# Nanobody substitutions against the glutaredoxin-4 thioredoxin domain

The target is the thioredoxin domain of monothiol glutaredoxin-4 from Schizosaccharomyces pombe.

Target sequence: SVEITFVEQFQEILQNGKEQIILLNFYAPWAAPCKQMNQVFDQFAKDTKNAVFLKIEAEKFSDIAESFDVNAVPLFVLIHGAKVLARISGANPQKLKAAIDEYIQ

Starting nanobody, numbered sequentially along the chain: QLQLVESGGGLVQAGGSLRLSCTASGSYDRMGWFRQGPGKEREFVASIDTSDGSTYYVDSVKGRFTISRDNAKNTLYLQMNSLKSEDTAVYYCAAAKSTDNYVSLHWGKGTRVTVSS

Predicted structure:
Amino acid sequence: SVEITFVEQFQEILQNGKEQIILLNFYAPWAAPCKQMNQVFDQFAKDTKNAVFLKIEAEKFSDIAESFDVNAVPLFVLIHGAKVLARISGANPQKLKAAIDEYIQ
Amino acid sequence: QLQLVESGGGLVQAGGSLRLSCTASGSYDRMGWFRQGPGKEREFVASIDTSDGSTYYVDSVKGRFTISRDNAKNTLYLQMNSLKSEDTAVYYCAAAKSTDNYVSLHWGKGTRVTVSS
């Protein structure tokens, strides 16, 4: 997975990846449910081809988080083109895996 | 709905001190301060765990800033001493409320601190 470290990096990935499915992981590093799901997310990134897995610190990138209506973490957002395909709230590995299987071959 | 109201910001000379306050409604597991300087991303400053009082600071403020909380008033404080021009920012009160499954994140509107040389 790719950790977002500045806003222009995020914007470039979205622009260059319009033909790909992009899975966003909004998290807080101190939050126990996020620590759990970050490990799950990284493993899914290794197991899944044909998608981009991005990690975004919601408190640091507050403008990005606001644009996706992130009020709680973890939140996973599946995107293709300019369209949000799914939002998966909370620490639920099976629900995240099901969404990946549904939208990404 | 959690409401967070900051106060105490202002203009201060370098080397000076300010105390920020944040009055909150409701209960939460963690409270803290973030700041956003001109042209910068929001950064963590300090936090306090409401269960055991543990505090955490970003390295650049250690020894100069002290976070504390008054449980009776449900008020969070940030005592800022030995202020530097690089401390100039909008300071945001933050609070978090945990469930087993997720953590809700809440922000105040911010209070501006300007440190002049």

All structures here are computed models, and the binding outcomes are predictions drawn from them, not measurements.

## 1. S104K

S104K is predicted to reduce affinity sharply relative to the starting design, which remains the reference. Binder Ser104, in the CDR3 loop, only grazes target Asn71 and Ala72, and lysine does the same. Binder Trp107 gains a contact with target Ser62, but these contacts do not explain the loss.

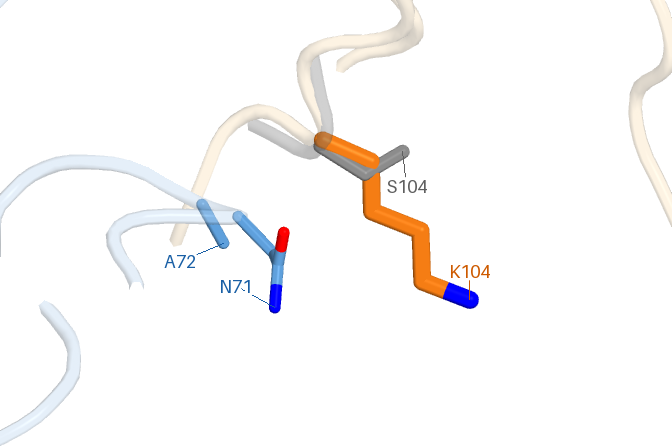
S104K beside target Asn71 and Ala72, with the old side chain gray, the new one orange and target residues blue. These views use one predicted model apiece and draw its polar contacts as dashes; the discussion ignores those that don't recur across predictions.

## 2. S104W

With S104W, the binder is predicted to be far looser than the reference. The serine's light contact with target Asn71 and Ala72 gives way to a complex that cannot be modeled reliably. An indole ring may be too bulky for this stretch of CDR3.

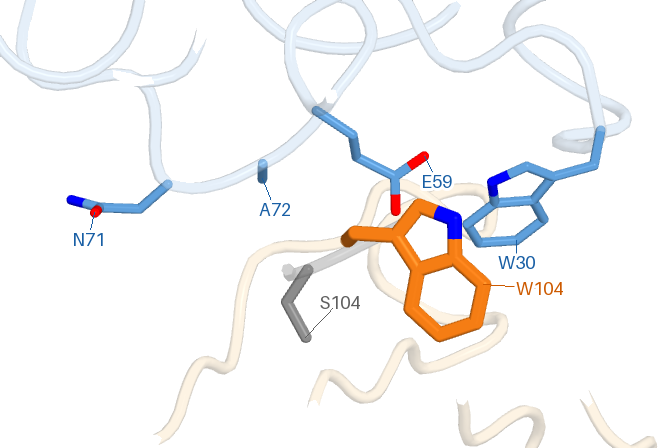
S104W laid onto the earlier design's pose, with target Trp30, Glu59, Asn71 and Ala72.

## 3. D49Y

D49Y yields a better predicted binder and becomes the reference. Binder Asp49, in CDR2, has no stable target contact, whereas tyrosine just reaches target Trp30. An aromatic ring may be a more suitable neighbor for that indole than a carboxylate, although the contact is light.

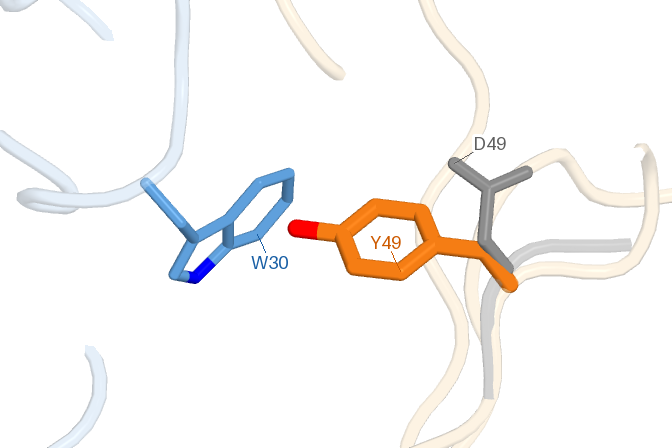
D49Y beside target Trp30.

## 4. N101D

Once N101D is in the sequence, affinity is expected to stay about the same, and the reference keeps asparagine. Either residue at this CDR3 position forms a backbone-to-backbone hydrogen bond with target Ala91. That bond needs no side-chain amide, which probably explains the tolerance.

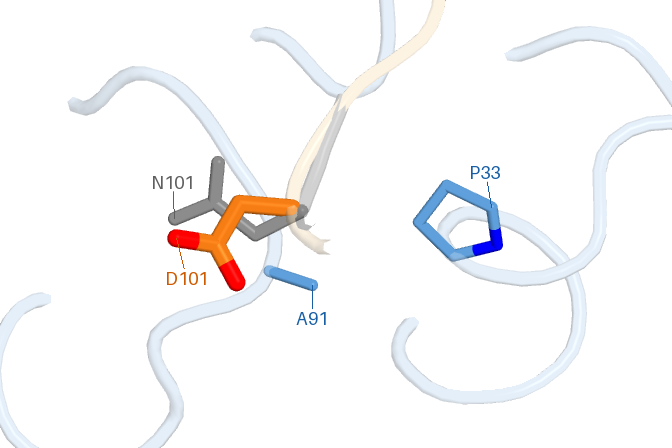
N101D with target Pro33 and Ala91.

## 5. V103H

The V103H variant is predicted to lose much of its affinity. Binder Val103, in CDR3, nestles against target Trp30, Ala31 and Pro33 while its backbone bonds to that of target Val73. Histidine leaves the binder without a dependable placement, suggesting that a larger, more polar ring suits this nonpolar patch poorly.

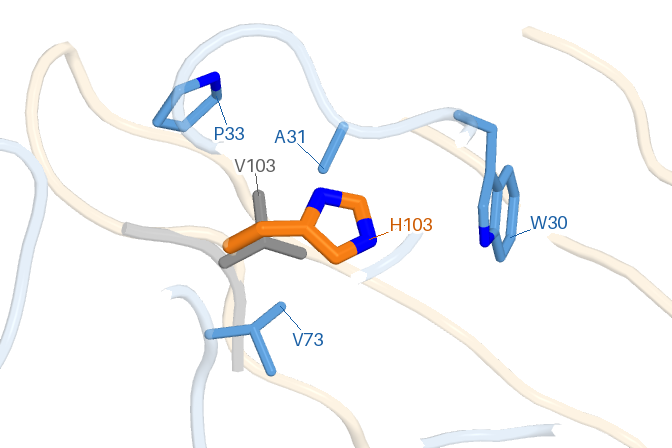
V103H with target Trp30, Ala31, Pro33 and Val73.

## 6. A96V, N101D, V103I and L105I

The combination of A96V, N101D, V103I and L105I is predicted to be strongly affinity-reducing. In the reference, binder Ala96, Val103 and Leu105 all lie against target Trp30, and binder Asn101 bonds to the backbone of target Ala91. The candidate has no reliable docked arrangement. Reshaping several side chains around one indole may spoil the fit, but no single substitution can be blamed from this result.

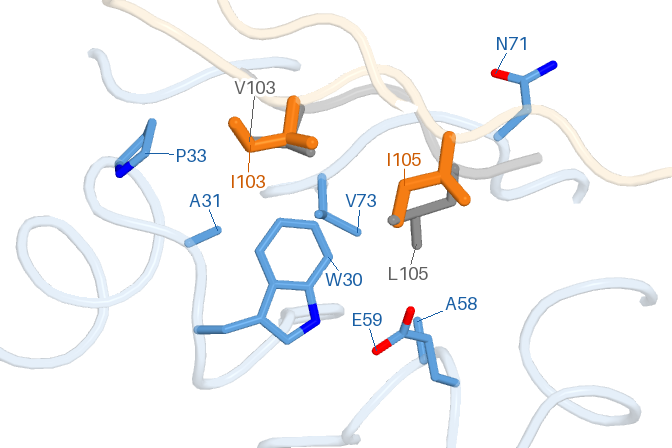
V103I and L105I amid target Trp30, Ala31, Pro33, Glu59, Asn71 and Val73.

## 7. Y102E

With Y102E, modeled binding is on par with the reference, which stays unchanged. Binder Tyr102, in CDR3, rests on target Ala72. Glutamate instead skims that residue and target Pro33, Val73, Pro74, Ser89 and Gly90. The ring appears dispensable, and a negative charge seems acceptable here.

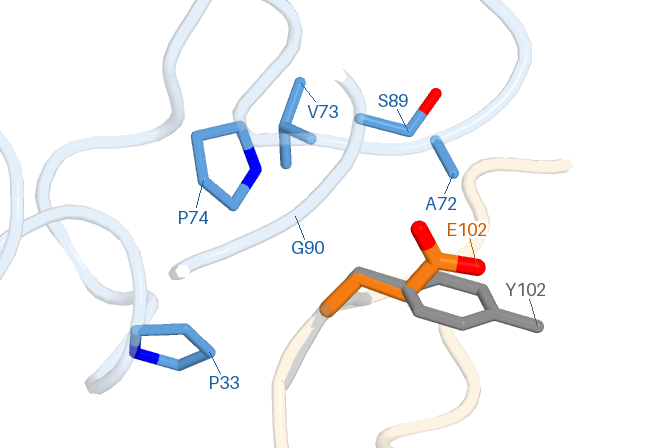
Y102E with target Pro33, Ala72, Val73, Pro74, Ser89 and Gly90.

## 8. L105I

L105I alone gives a much poorer predicted binder than the reference. Isoleucine retains this CDR3 position's contacts with target Glu59 and Val73 and its backbone bond to target Asn71, but loses leucine's packing against target Trp30. Branching closer to the backbone probably leaves the side chain the wrong shape to meet the indole.

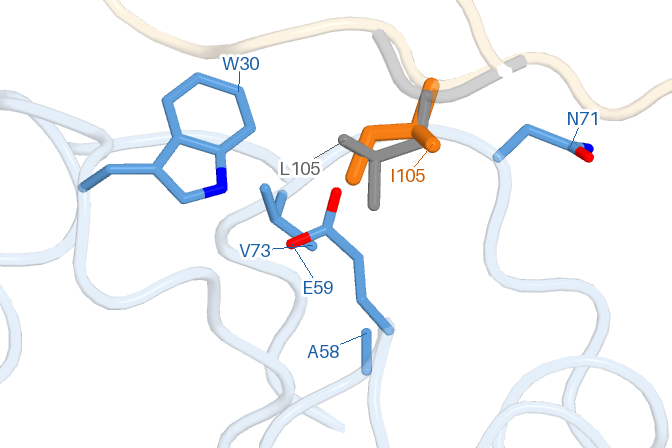
L105I with target Trp30, Ala58, Glu59, Asn71 and Val73.

## 9. S98F

Once S98F is in place, predicted affinity is higher, and the substitution joins D49Y in the reference. Binder Ser98, in CDR3, makes no lasting contact, while phenylalanine settles against target Trp30. The gain plausibly comes from covering more of the indole with nonpolar surface.

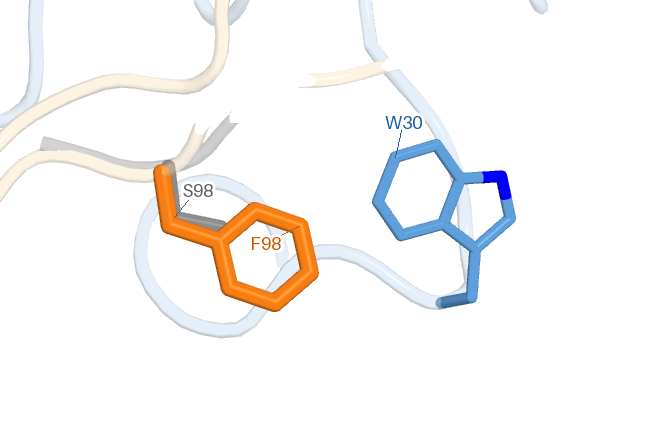
S98F beside target Trp30.

## 10. Y49G, F98R, Y102F and L105I

The variant carrying Y49G, F98R, Y102F and L105I suffers a large predicted loss of affinity. Its position on the target is uncertain. In the reference, binder Tyr49, Phe98 and Leu105 all touch target Trp30, and binder Tyr102 meets target Ala72. Disturbing the tryptophan's surroundings is a likely cause, and L105I is unfavorable alone, but the contributions cannot be separated.

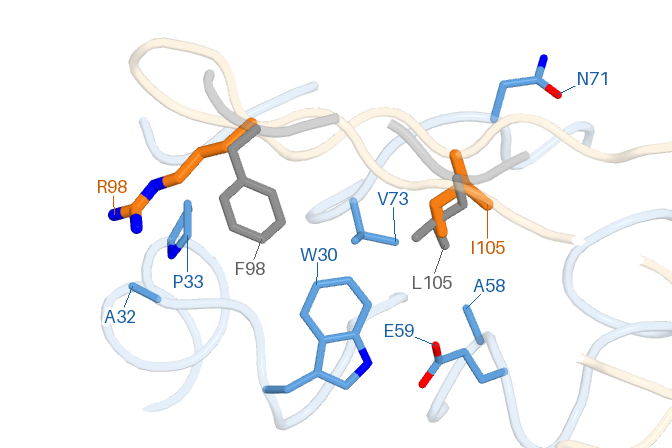
L105I and F98R amid target Trp30, Ala32, Pro33, Glu59, Asn71 and Val73.

## 11. Y102E

Y102E, now alongside binder Phe98, is predicted to be affinity-neutral and is not retained. It again trades packing against target Ala72 for glancing contacts with that residue and its surroundings. The repeat supports the view that binder position 102 does not need an aromatic side chain.

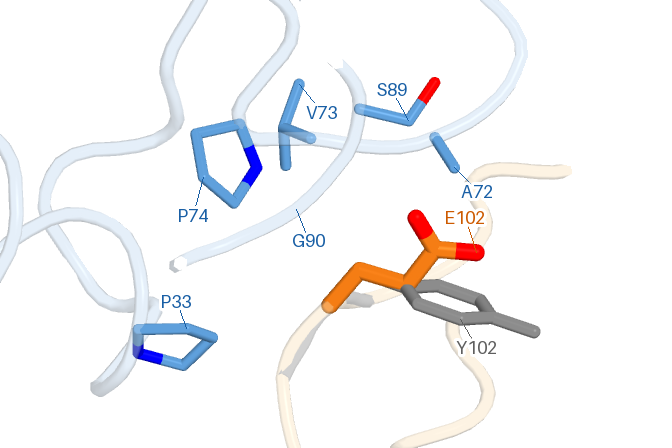
Y102E near target Pro33, Ala72, Val73, Pro74, Ser89 and Gly90.

## 12. T99S

With T99S, the binder is expected to hold about as tightly as the reference, which keeps threonine. Neither residue at this CDR3 position makes a consistent target contact, so removing a methyl group probably changes little at the interface.

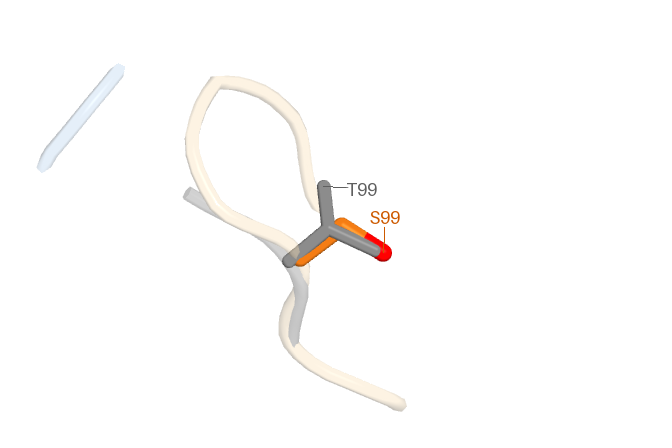
T99S, with no target residue close enough to be drawn.

## 13. R30M

R30M makes for a far poorer binder in the predictions. Binder Arg30, in CDR1, lies against target Trp30, and methionine does too, so contact alone does not explain the drop. Arginine's flat, positively charged end may provide a cation–π interaction with the indole that methionine cannot supply.

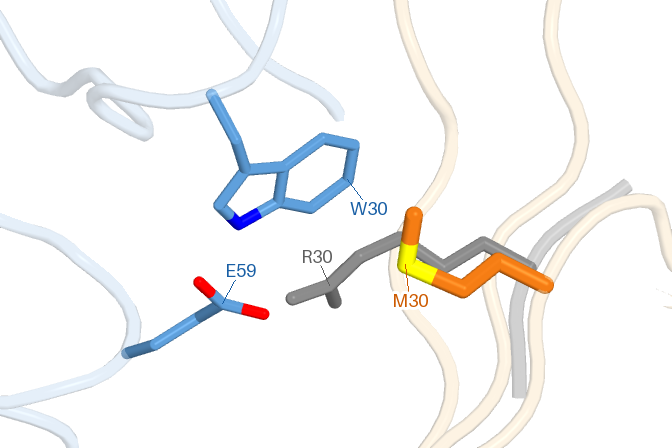
Binder substitution R30M with target Trp30 and Glu59.

## 14. S104K

Once S104K is added to the current reference, computed affinity is about unchanged, and serine stays. Both residues again brush target Asn71 and Ala72. The same substitution fares far worse in candidate 1, so its effect seems to depend on the background. Binder Tyr49 and Phe98 may make the interface more forgiving.

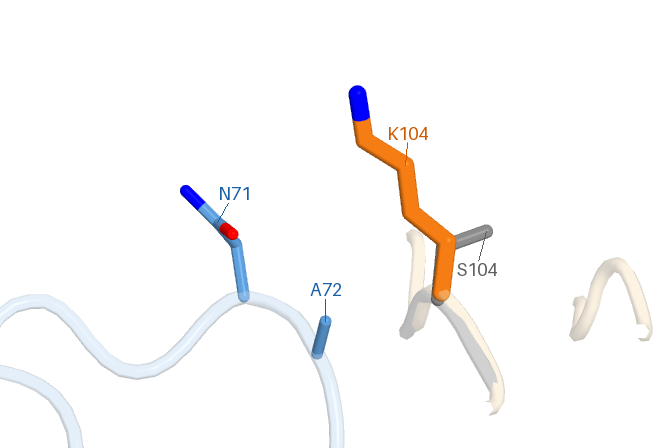
S104K beside target Asn71 and Ala72.

## 15. Y28A, N101D, Y102E and S104V

The variant with Y28A, N101D, Y102E and S104V gains predicted affinity, and all four substitutions enter the reference. Binder Asp101 keeps the backbone bond to target Ala91 and now also packs against it. Binder Glu102 rests on target Ala72, as tyrosine does, and binder Val104 grazes target Asn71 and Ala72, as serine does. Binder position 28, in CDR1, has no persistent contact before or after.

N101D and Y102E are each neutral alone in earlier backgrounds. The gain could therefore come from Y28A, S104V or the combination, and no candidate isolates its source.

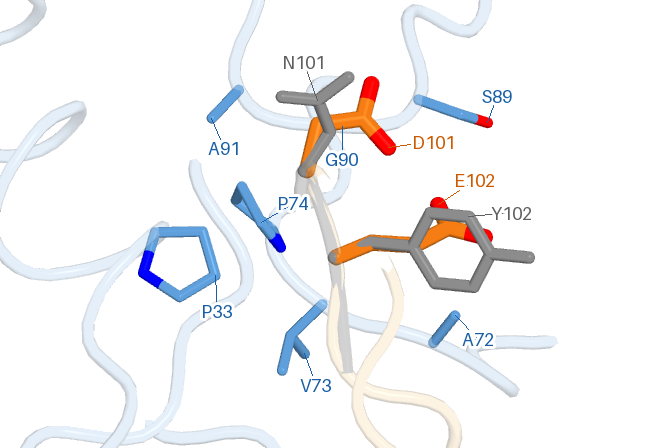
Y102E and N101D with target Pro33, Ala72, Val73, Pro74, Ser89, Gly90 and Ala91.

## 16. V103Y

V103Y is predicted to reduce affinity severely. Tyrosine preserves valine's contacts with target Trp30, Ala31 and Pro33 and the backbone bond to target Val73. However, binder Phe98 shifts from target Trp30 to Pro33, and binder Arg42 loses its hydrogen bond to the backbone of target Glu59. An added bond from binder Asp101 to the backbone of target Ala91 apparently does not compensate. As with histidine, the ring may be too large, here unsettling contacts elsewhere.

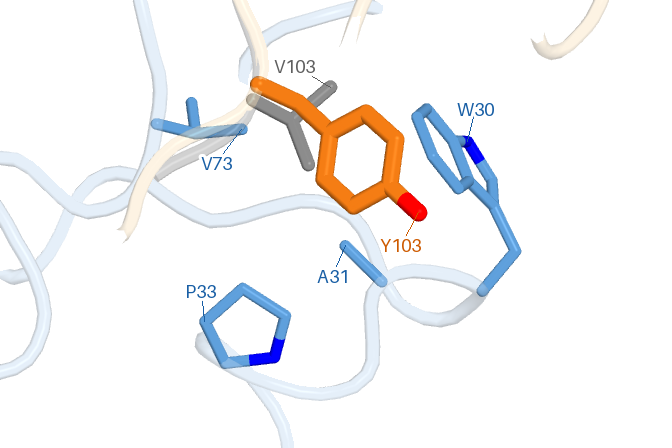
V103Y with target Trp30, Ala31, Pro33 and Val73.

## 17. Y49D, S54I, F98Y and V104S

With Y49D, S54I, F98Y and V104S, modeled binding is far looser than for the reference. Binder position 49 loses its light touch on target Trp30, while binder Tyr98 still lies against that indole. Position 54, in CDR2, has no stable contact either way, and position 104 still skims target Asn71 and Ala72. Binder Arg42 exchanges its bond to the backbone of target Glu59 for one to target Ser62.

Undoing the favorable D49Y probably contributes, but the other substitutions may share responsibility.

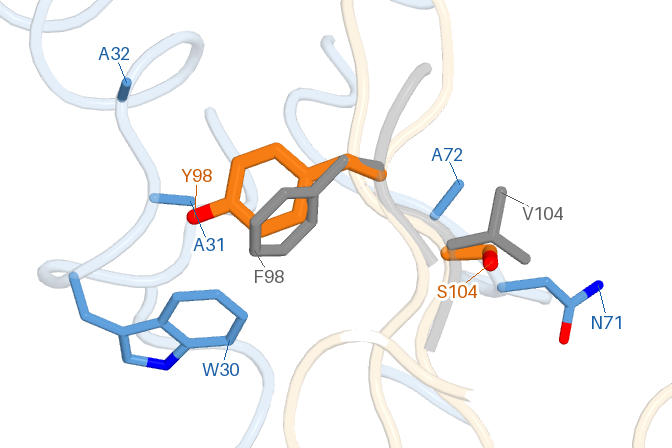
F98Y and V104S with target Trp30, Ala31, Ala32, Asn71 and Ala72.

## 18. Y49M

Y49M gives a poorer predicted binder, so the reference keeps tyrosine. Methionine does not maintain the light contact with target Trp30, and binder Arg42 again loses its bond to the backbone of target Glu59. Since tyrosine outperforms both aspartate and methionine, its ring may matter more than hydrophobicity alone.

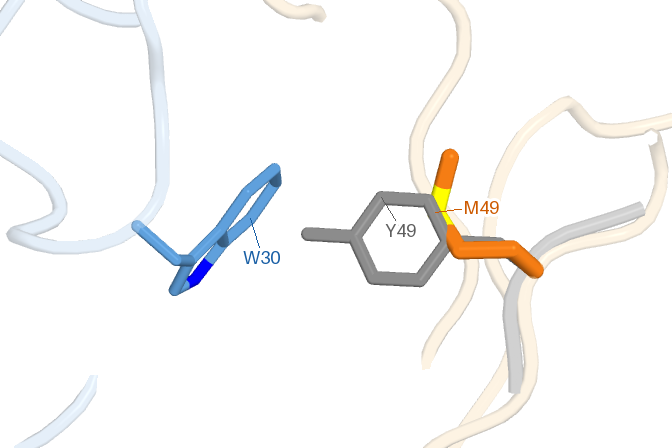
Y49M beside target Trp30.

## The resulting design

Candidate 15 is the best design overall, with far better predicted binding than the start. It carries Y28A, D49Y, S98F, N101D, Y102E and S104V.

Final sequence: QLQLVESGGGLVQAGGSLRLSCTASGSADRMGWFRQGPGKEREFVASIYTSDGSTYYVDSVKGRFTISRDNAKNTLYLQMNSLKSEDTAVYYCAAAKFTDDEVVLHWGKGTRVTVSS

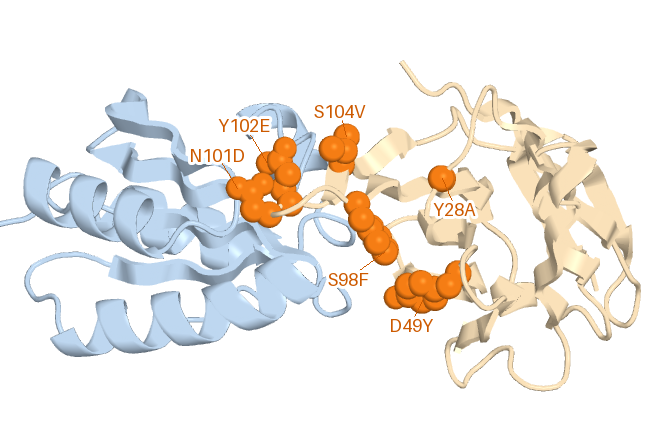
The whole final complex, with the target pale blue, the binder pale orange and side chains that differ from the start as orange spheres.

## What this target wants from a binder

The predictions favor a binder that surrounds target Trp30 with closely fitting side chains: arginine at binder position 30, tyrosine at 49, phenylalanine at 98 and a compact valine at 103, with Ala96 alongside. Leucine is preferred to isoleucine at 105, although in the final model it packs against target Val73 rather than Trp30.

Backbone hydrogen bonds from binder positions 101, 103 and 105 to target Ala91, Val73 and Asn71, respectively, appear to anchor CDR3. Binder framework residues Phe34, Glu41, Arg42 and Trp107 cover the target from Glu59 to Ser62, though no substitution tests them.

The predictions allow more freedom at binder positions 99, 101 and 102, including acidic residues at the last two. Position 104 accommodates serine or valine, but lysine only in some backgrounds. They argue against tryptophan at 104, rings at 103, methionine at 30 or 49, and assuming that a conservative swap near target Trp30 is harmless.